The target was a PD-(D/E)XK nuclease domain-containing protein from Holdemania. Its site was a largely hydrophobic helical surface, flanked by strands and a polar loop, and the binder was an antibody Fv.

Target sequence: MQSASYYDTVGESFYHGLVLGLCAMMDHRYDITSNRESGEGRYDIQLMPKMKQDPGILIELKAADKASEQELHALAEAALEQIEERRYDTEMIARGMISILKYGVAFSGKHAVVKMKQTSGKK

Starting design: VH: EVQLVESGGGLVQPGGSLRLSCAASGFTSSFNSIHWVRQAPGKGLEWVAGIIVIFGLTYYADSVKGRFTISADTSKNTAYLQMNSLRAEDTAVYYCARQNVYNPTYFDYWGQGTLVTVSS VL: DIQMTQSPSSLSASVGDRVTITCRASQDIYNYLAWYQQKPGKAPKLLISWASPSLSGVPSRFSGSGSGTDFTLTISSLQPEDFATYYCQQLRSSPFTFGQGTKVEIK

Folding the sequences together gives this model.
Amino acid sequence: MQSASYYDTVGESFYHGLVLGLCAMMDHRYDITSNRESGEGRYDIQLMPKMKQDPGILIELKAADKASEQELHALAEAALEQIEERRYDTEMIARGMISILKYGVAFSGKHAVVKMKQTSGKK
Amino acid sequence: EVQLVESGGGLVQPGGSLRLSCAASGFTSSFNSIHWVRQAPGKGLEWVAGIIVIFGLTYYADSVKGRFTISADTSKNTAYLQMNSLRAEDTAVYYCARQNVYNPTYFDYWGQGTLVTVSS
Amino acid sequence: DIQMTQSPSSLSASVGDRVTITCRASQDIYNYLAWYQQKPGKAPKLLISWASPSLSGVPSRFSGSGSGTDFTLTISSLQPEDFATYYCQQLRSSPFTFGQGTKVEIK
Repeated sequence: MQSASYYDTVGESFYHGLVLGLCAMMDHRYDITSNRESGEGRYDIQLMPKMKQDPGILIELKAADKASEQELHALAEAALEQIEERRYDTEMIARGMISILKYGVAFSGKHAVVKMKQTSGKK
Repeated sequence: EVQLVESGGGLVQPGGSLRLSCAASGFTSSFNSIHWVRQAPGKGLEWVAGIIVIFGLTYYADSVKGRFTISADTSKNTAYLQMNSLRAEDTAVYYCARQNVYNPTYFDYWGQGTLVTVSS
Repeated sequence: DIQMTQSPSSLSASVGDRVTITCRASQDIYNYLAWYQQKPGKAPKLLISWASPSLSGVPSRFSGSGSGTDFTLTISSLQPEDFATYYCQQLRSSPFTFGQGTKVEIK
């Protein structure tokens, strides 16, 4: 288990900054919700659009202590796969969204790697 | 060192179009927002548009909505402002500025600006 | 939209003077306010942010105070290089509006 100080401080700082920026910029267009397992360095953010023509957005974040670039790429890919495995898009599909953008994000300090997939919300 | 360089300004007639570029260098994080801020001659600063680069999510001031489109090309580290249906009141120096994920409460880097003049 | 009202619009002061500029938001912006300095023909430069009040390269004579709706930029002893226009900006919610500016001129 990663020490609580890394996940409680560095992961929370990155996560809070991202959530604040998204809320400040996007709250007119999206309902933004988030969940975290900070003891495990796992965070998710859901942007549910107020209008169906805007894409749904799902972000899975994994914090890592002192990870290499290669390790961050692997973690970002795993985060993206976790969105699919846990079917985090279920509510968006049920609402009939046209498009869903899915992001797996792995970060260590201020360095981040992002993997992205776009799927259709319909049929 | 982070650096932003604008280009694409010039003289255009009302109803015309221009595309501004904001080339960024020295970035170490994928999680930036790029913003356009304009300043009409002798006037104050006006926020125009912003993009959260990695998500491609955009927002506009009411004064430009429907006429301007902000975009980004992450492979070139460049943001763009496509300005259509230009009006005389769009005449201004256009700056691009960065907002960082760790410090989203300010714009920390600004370009030098590019002048857009809309006149007959 | 959050309106930002800056006061005064301009002021004249002498080197060594204490200068105070105020900025009022039309609604609560907590501490999400930044101050910028702009000299003629130049881009704005970040001066003070409540998230990072001690910015590298900013002289200690500049300080910011306030929260909620009322904010103050203070220059404790005005220097010749401080004659410029100062802007506040709220970063709480887009559109990220600026105050109208305060021009500080030599007396």

All structures and binding effects described here were computed, and none was tested experimentally. Antibody residues carry H: or L: for the heavy or light chain, numbered sequentially along each, while target residues have no prefix.

The first variant was H:F31Y/H:F55I/H:Y102W/L:Y32S. Originally, H:F31 lay against F14, L18, V105 and V114, H:F55 against L22, I59 and Y103, H:Y102 against S13, F14 and K110, and L:Y32 against L20. The variant scored far below the start. It could not be placed reliably on the target, and no single edit could be blamed.

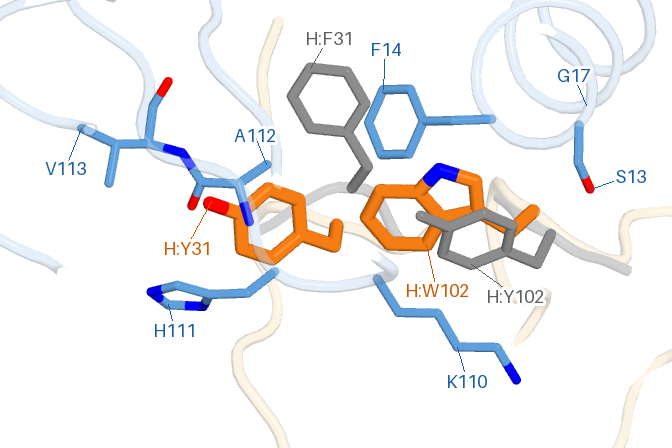
Overlay of H:Y102W and H:F31Y near S13, F14 and K110, with old side chains gray, new ones orange and target residues blue. Each close-up shows one of several predicted models, with close polar atoms joined by dashes; a bond that most other predictions lack is treated as absent in the text.

H:F55W enlarged the ring that met L22, I59 and Y103. Computed binding went down sharply, and the binding geometry became uncertain. The space between helix and strands may have been too tight for an indole.

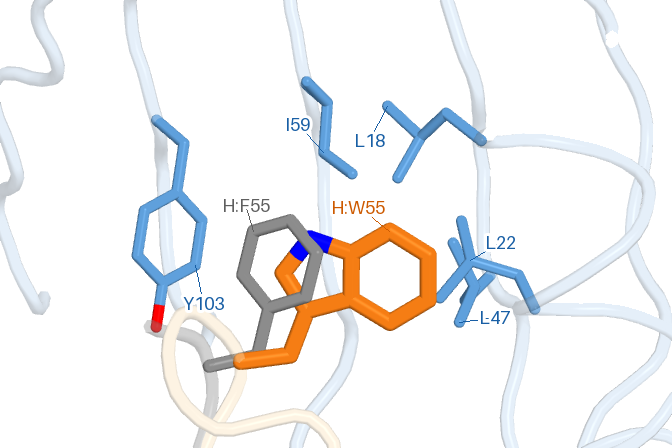
Overlay of H:F55W beside L22, I59 and Y103.

L:F96V put a small, branched side chain in place of a ring touching A24 and M25. The prediction was essentially unchanged, and the edit was not kept. Valine made no consistent contact, while H:T105 reached L20 and H:I52 lost M26. The phenylalanine's contacts seemed dispensable or easily offset.

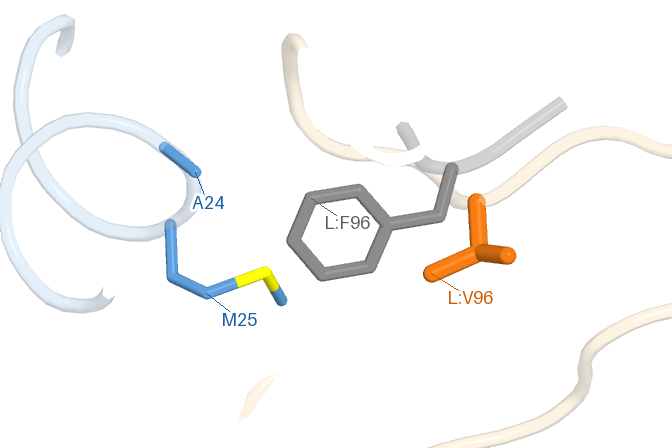
L:F96V next to A24 and M25.

Next came H:Y102G/H:P104A/L:R92Y/L:S94F. Besides its packing, H:Y102 had hydrogen-bonded to the G109 backbone. H:P104 had covered G17, L20 and G21, L:R92 had grazed A24, and L:S94 had hydrogen-bonded to the backbones of A24 and M25. This variant came out far behind in the prediction, with no dependable placement. Trimming two packing residues in the third heavy-chain loop may have contributed.

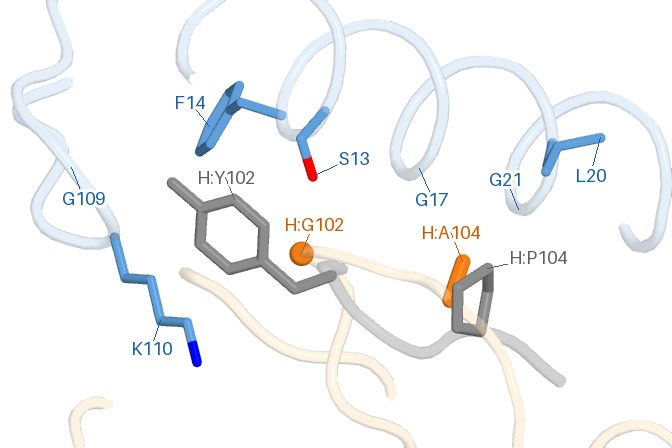
Overlay of H:Y102G and H:P104A near F14, G17, L20 and G21.

H:Y102G alone removed the side chain that reached S13, F14, G109 and K110. The modelled interface deteriorated. Glycine only brushed G17, and L:Y32 lost its contact with L20. The tyrosine's packing and hydrogen bond probably helped secure this edge of the site, and glycine may also have loosened the loop.

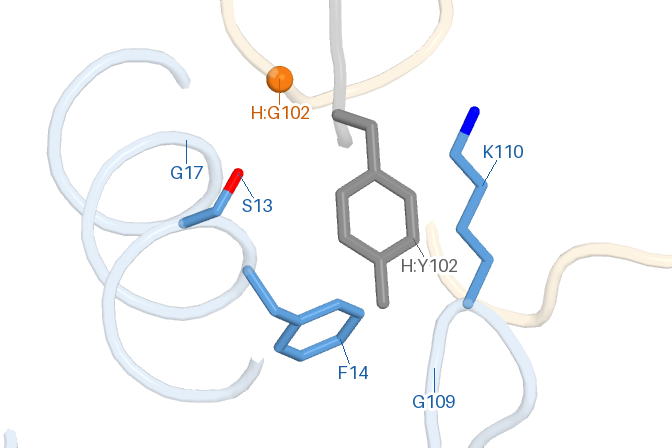
H:Y102G with S13, F14, G17, G109 and K110.

H:T28Y/H:S29H/H:L57Y/H:Y102F changed two residues with no lasting contacts, a leucine resting on M26 and I57, and the tyrosine bonded to G109. Computed binding went down steeply. Phenylalanine lacks tyrosine's hydrogen-bonding hydroxyl, but without a trustworthy structure the cause stayed unresolved.

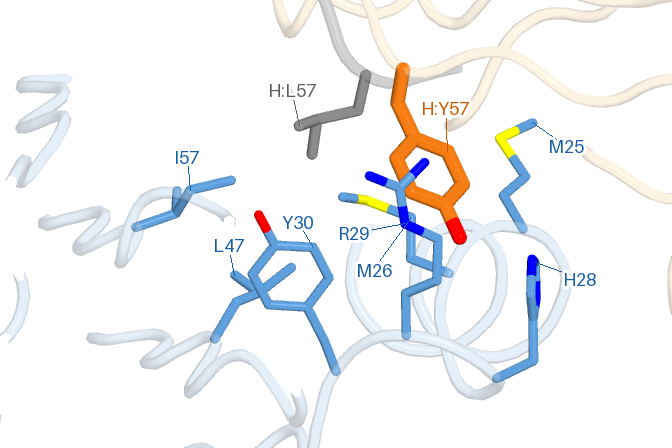
H:L57Y among M26, R29, Y30 and I57.

H:G50F added a ring where glycine had only skimmed M25. It scored far below the working design and yielded no convincing arrangement of the complex. There was probably too little room at the base of this antibody loop.

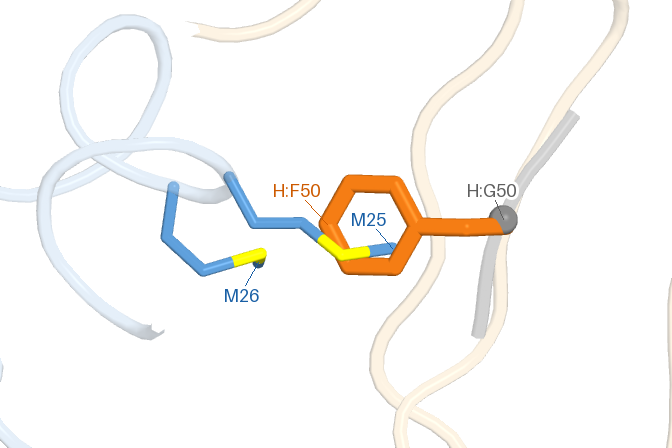
Overlay of H:G50F beside M25 and M26.

With H:F55R, a charged side chain replaced the ring against L22, I59 and Y103. The variant came out far behind in the prediction, its position on the target unclear. Burying a charge among these mostly nonpolar residues was likely costly.

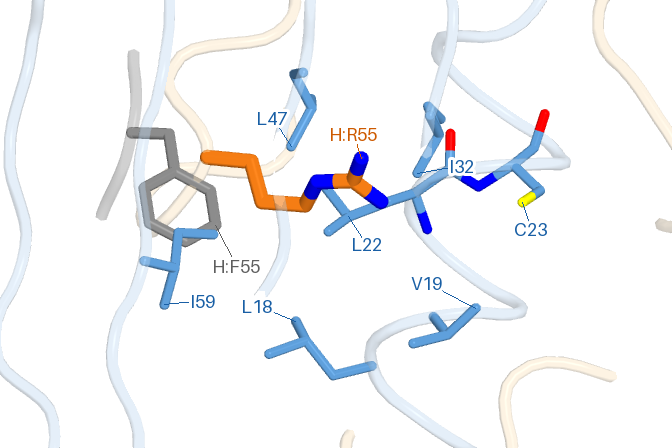
Overlay of H:F55R near L18, L22 and I59.

H:F55Y/H:L57F/H:Y102S/L:Y32M altered that same ring, the leucine on M26 and I57, and the tyrosines on F14 and L20. Computed binding went down a long way, leaving no reliable contacts to inspect. Serine may have sacrificed the packing of H:Y102 much as glycine had, although the other edits could also have mattered.

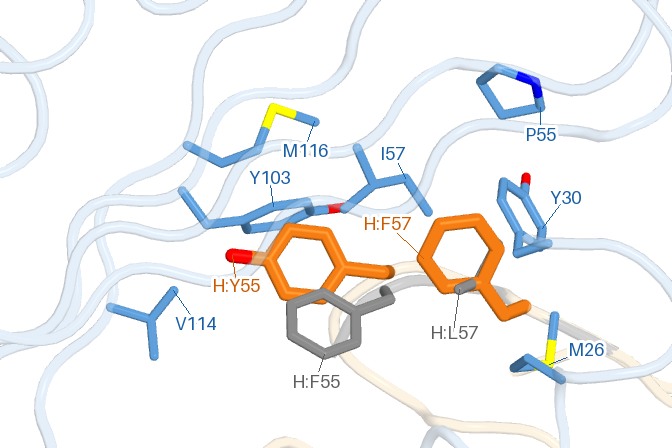
Overlay of H:F55Y and H:L57F near M26, I57 and Y103.

L:F96W enlarged the light-chain ring lying on A24 and M25. The modelled interface improved greatly, and this became the working design. The tryptophan itself touched those residues only lightly. Elsewhere, H:V101 gained G21 and M25 and H:Y102 gained G17, while H:H35 and H:Y59 stopped packing against M25 and H:L57 left I57. Since valine had made little difference here, the extra bulk may have acted indirectly, reseating the third heavy-chain loop on the helix.

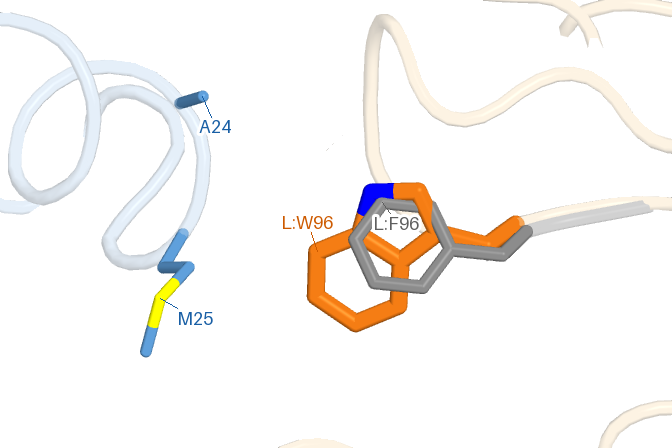
Overlay of L:F96W beside A24 and M25.

On that background came H:S33W/H:I52M/H:L57F/H:Q99F. H:S33 had grazed M25, H:I52 had met M25 and M26, H:L57 had shifted to Y30 and P55, and H:Q99 had leaned on M25. The variant scored far below the working design. The antibody moved, with H:W33 on G21, L22 and M25, H:M52 on L18 and L22, H:F57 on M26 and I57, and H:F99 lacking a stable partner. H:I54 lost its packing and backbone hydrogen bond with Y103, and H:F55 lost M26. The added bulk may have won new contacts at the expense of more useful ones.

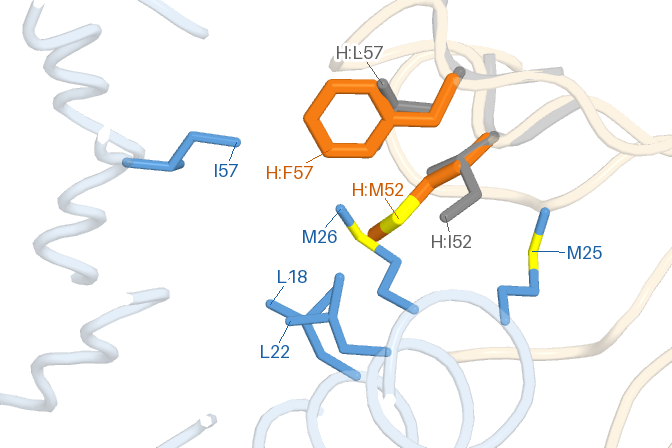
Overlay of H:L57F and H:I52M with L18, L22, M26 and I57.

L:S94K replaced a serine that by then hydrogen-bonded to D27. Computed binding held about level, and serine stayed. Lysine hydrogen-bonded to the M25 backbone and, through its own backbone, to D27, while H:Y59 lost its bond to M25. This looked like an even trade.

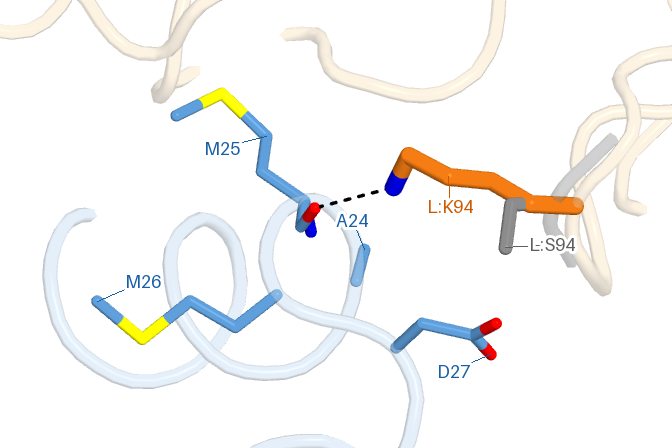
L:S94K near M25 and D27.

H:Q99I/H:N100E/H:V101L/H:N103G rewrote much of the third heavy-chain loop. H:Q99 had contacted M25, H:N100 had brushed it, H:V101 had covered L18, G21, L22 and M25, and H:N103 had lacked a regular partner. The variant came out ahead in the prediction, and all four edits joined the working design. H:I99 retained M25, H:L101 lay on G21, L22 and M25, and H:E100 made no persistent contact. H:G103 formed a backbone-to-backbone hydrogen bond with G17, while H:P104 moved from G21 and A24 to L20 and H:T105 reached G21. Glycine's flexibility may have let the loop approach the helix, and isoleucine plausibly suited the nonpolar M25, but no edit's share was isolated.

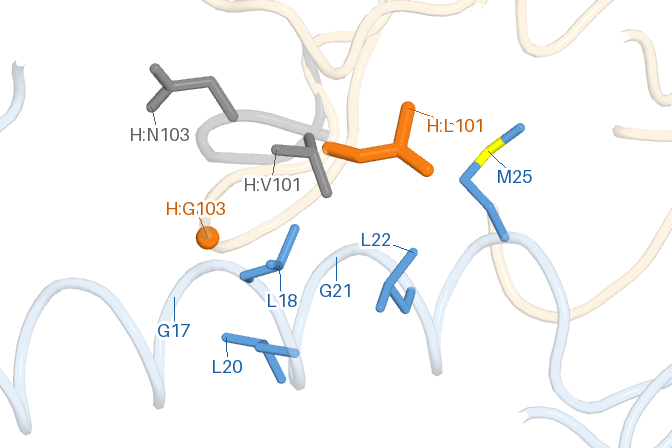
H:V101L and H:N103G along G17, G21, L22 and M25.

H:I99M/H:L101M/H:P104D/L:Y32L changed the two aliphatic residues around M25, the proline on L20 and a tyrosine then touching A24. The modelled interface deteriorated. The methionines preserved the earlier contacts, and H:M101 added M26, but H:D104 and L:L32 held no stable contact, and L:W50 lost L20. Aspartate was probably a poor neighbor for that leucine, though the other edits may have shared the cost.

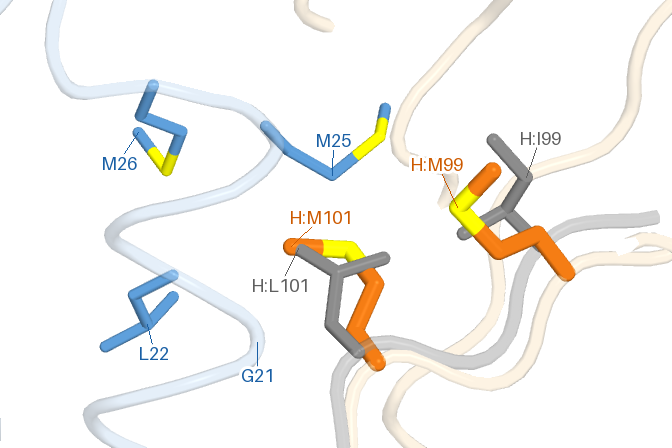
H:L101M and H:I99M against G21, L22, M25 and M26.

In H:F31Y/H:F55W/H:L101Y/H:Y102I, every edit fell on a packing residue. H:F31 had touched L18 and V114; H:F55 had nestled among L22, M26, I57, I59 and Y103; H:L101 had covered G21, L22 and M25; and H:Y102 had met F14 and G17. The variant scored far below the working design, with no well-defined binding mode. H:F55W was a plausible contributor, given its earlier effect alone.

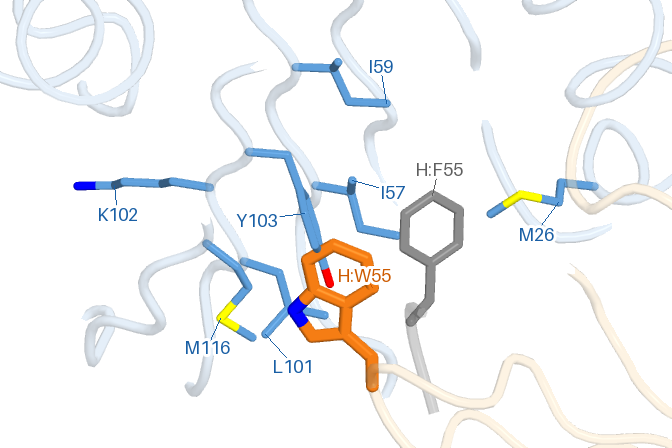
Overlay of H:F55W among M26, I57, I59 and Y103.

The best design overall combined L:F96W with H:Q99I/H:N100E/H:V101L/H:N103G. It came out far ahead of the start in the prediction, with a confidently modelled interface.

Final design: VH: EVQLVESGGGLVQPGGSLRLSCAASGFTSSFNSIHWVRQAPGKGLEWVAGIIVIFGLTYYADSVKGRFTISADTSKNTAYLQMNSLRAEDTAVYYCARIELYGPTYFDYWGQGTLVTVSS VL: DIQMTQSPSSLSASVGDRVTITCRASQDIYNYLAWYQQKPGKAPKLLISWASPSLSGVPSRFSGSGSGTDFTLTISSLQPEDFATYYCQQLRSSPWTFGQGTKVEIK

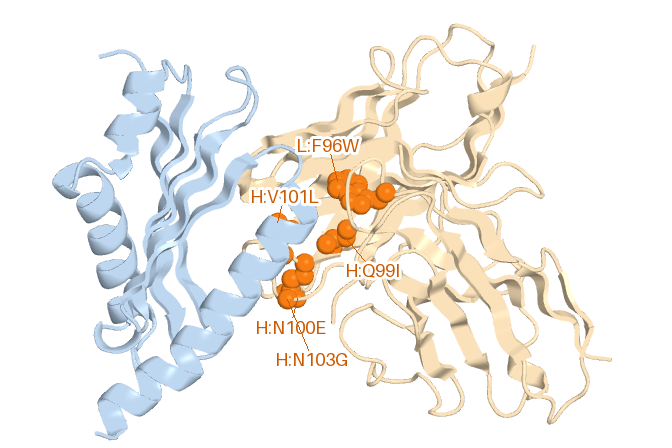
The whole final complex, with the target pale blue, the binder pale orange and side chains that differ from the start as orange spheres.

For this target, the predictions favored closely fitted hydrophobic coverage of the helix and neighboring strands. That meant phenylalanine at H:55 between L22, I59 and Y103, supported by H:F31, H:I52 and H:I54, and tyrosine at H:102 against F14. Around M25, they favored tryptophan at L:96 and, as a group, aliphatic residues at H:99 and H:101 with glycine at H:103. H:P104 and L:W50 covered L20. Polar partners sat along the target's loop, where L:R92 formed a salt bridge with D27, L:S94 hydrogen-bonded to H28, and the H:T58 backbone bonded to R29.

The predictions disfavored tryptophan or arginine at H:55, a bulky ring at H:50 and removal of the H:102 side chain. More tentatively, because the evidence came from combined edits, they also disfavored charge beside L20 and crowding several larger heavy-chain residues around M25.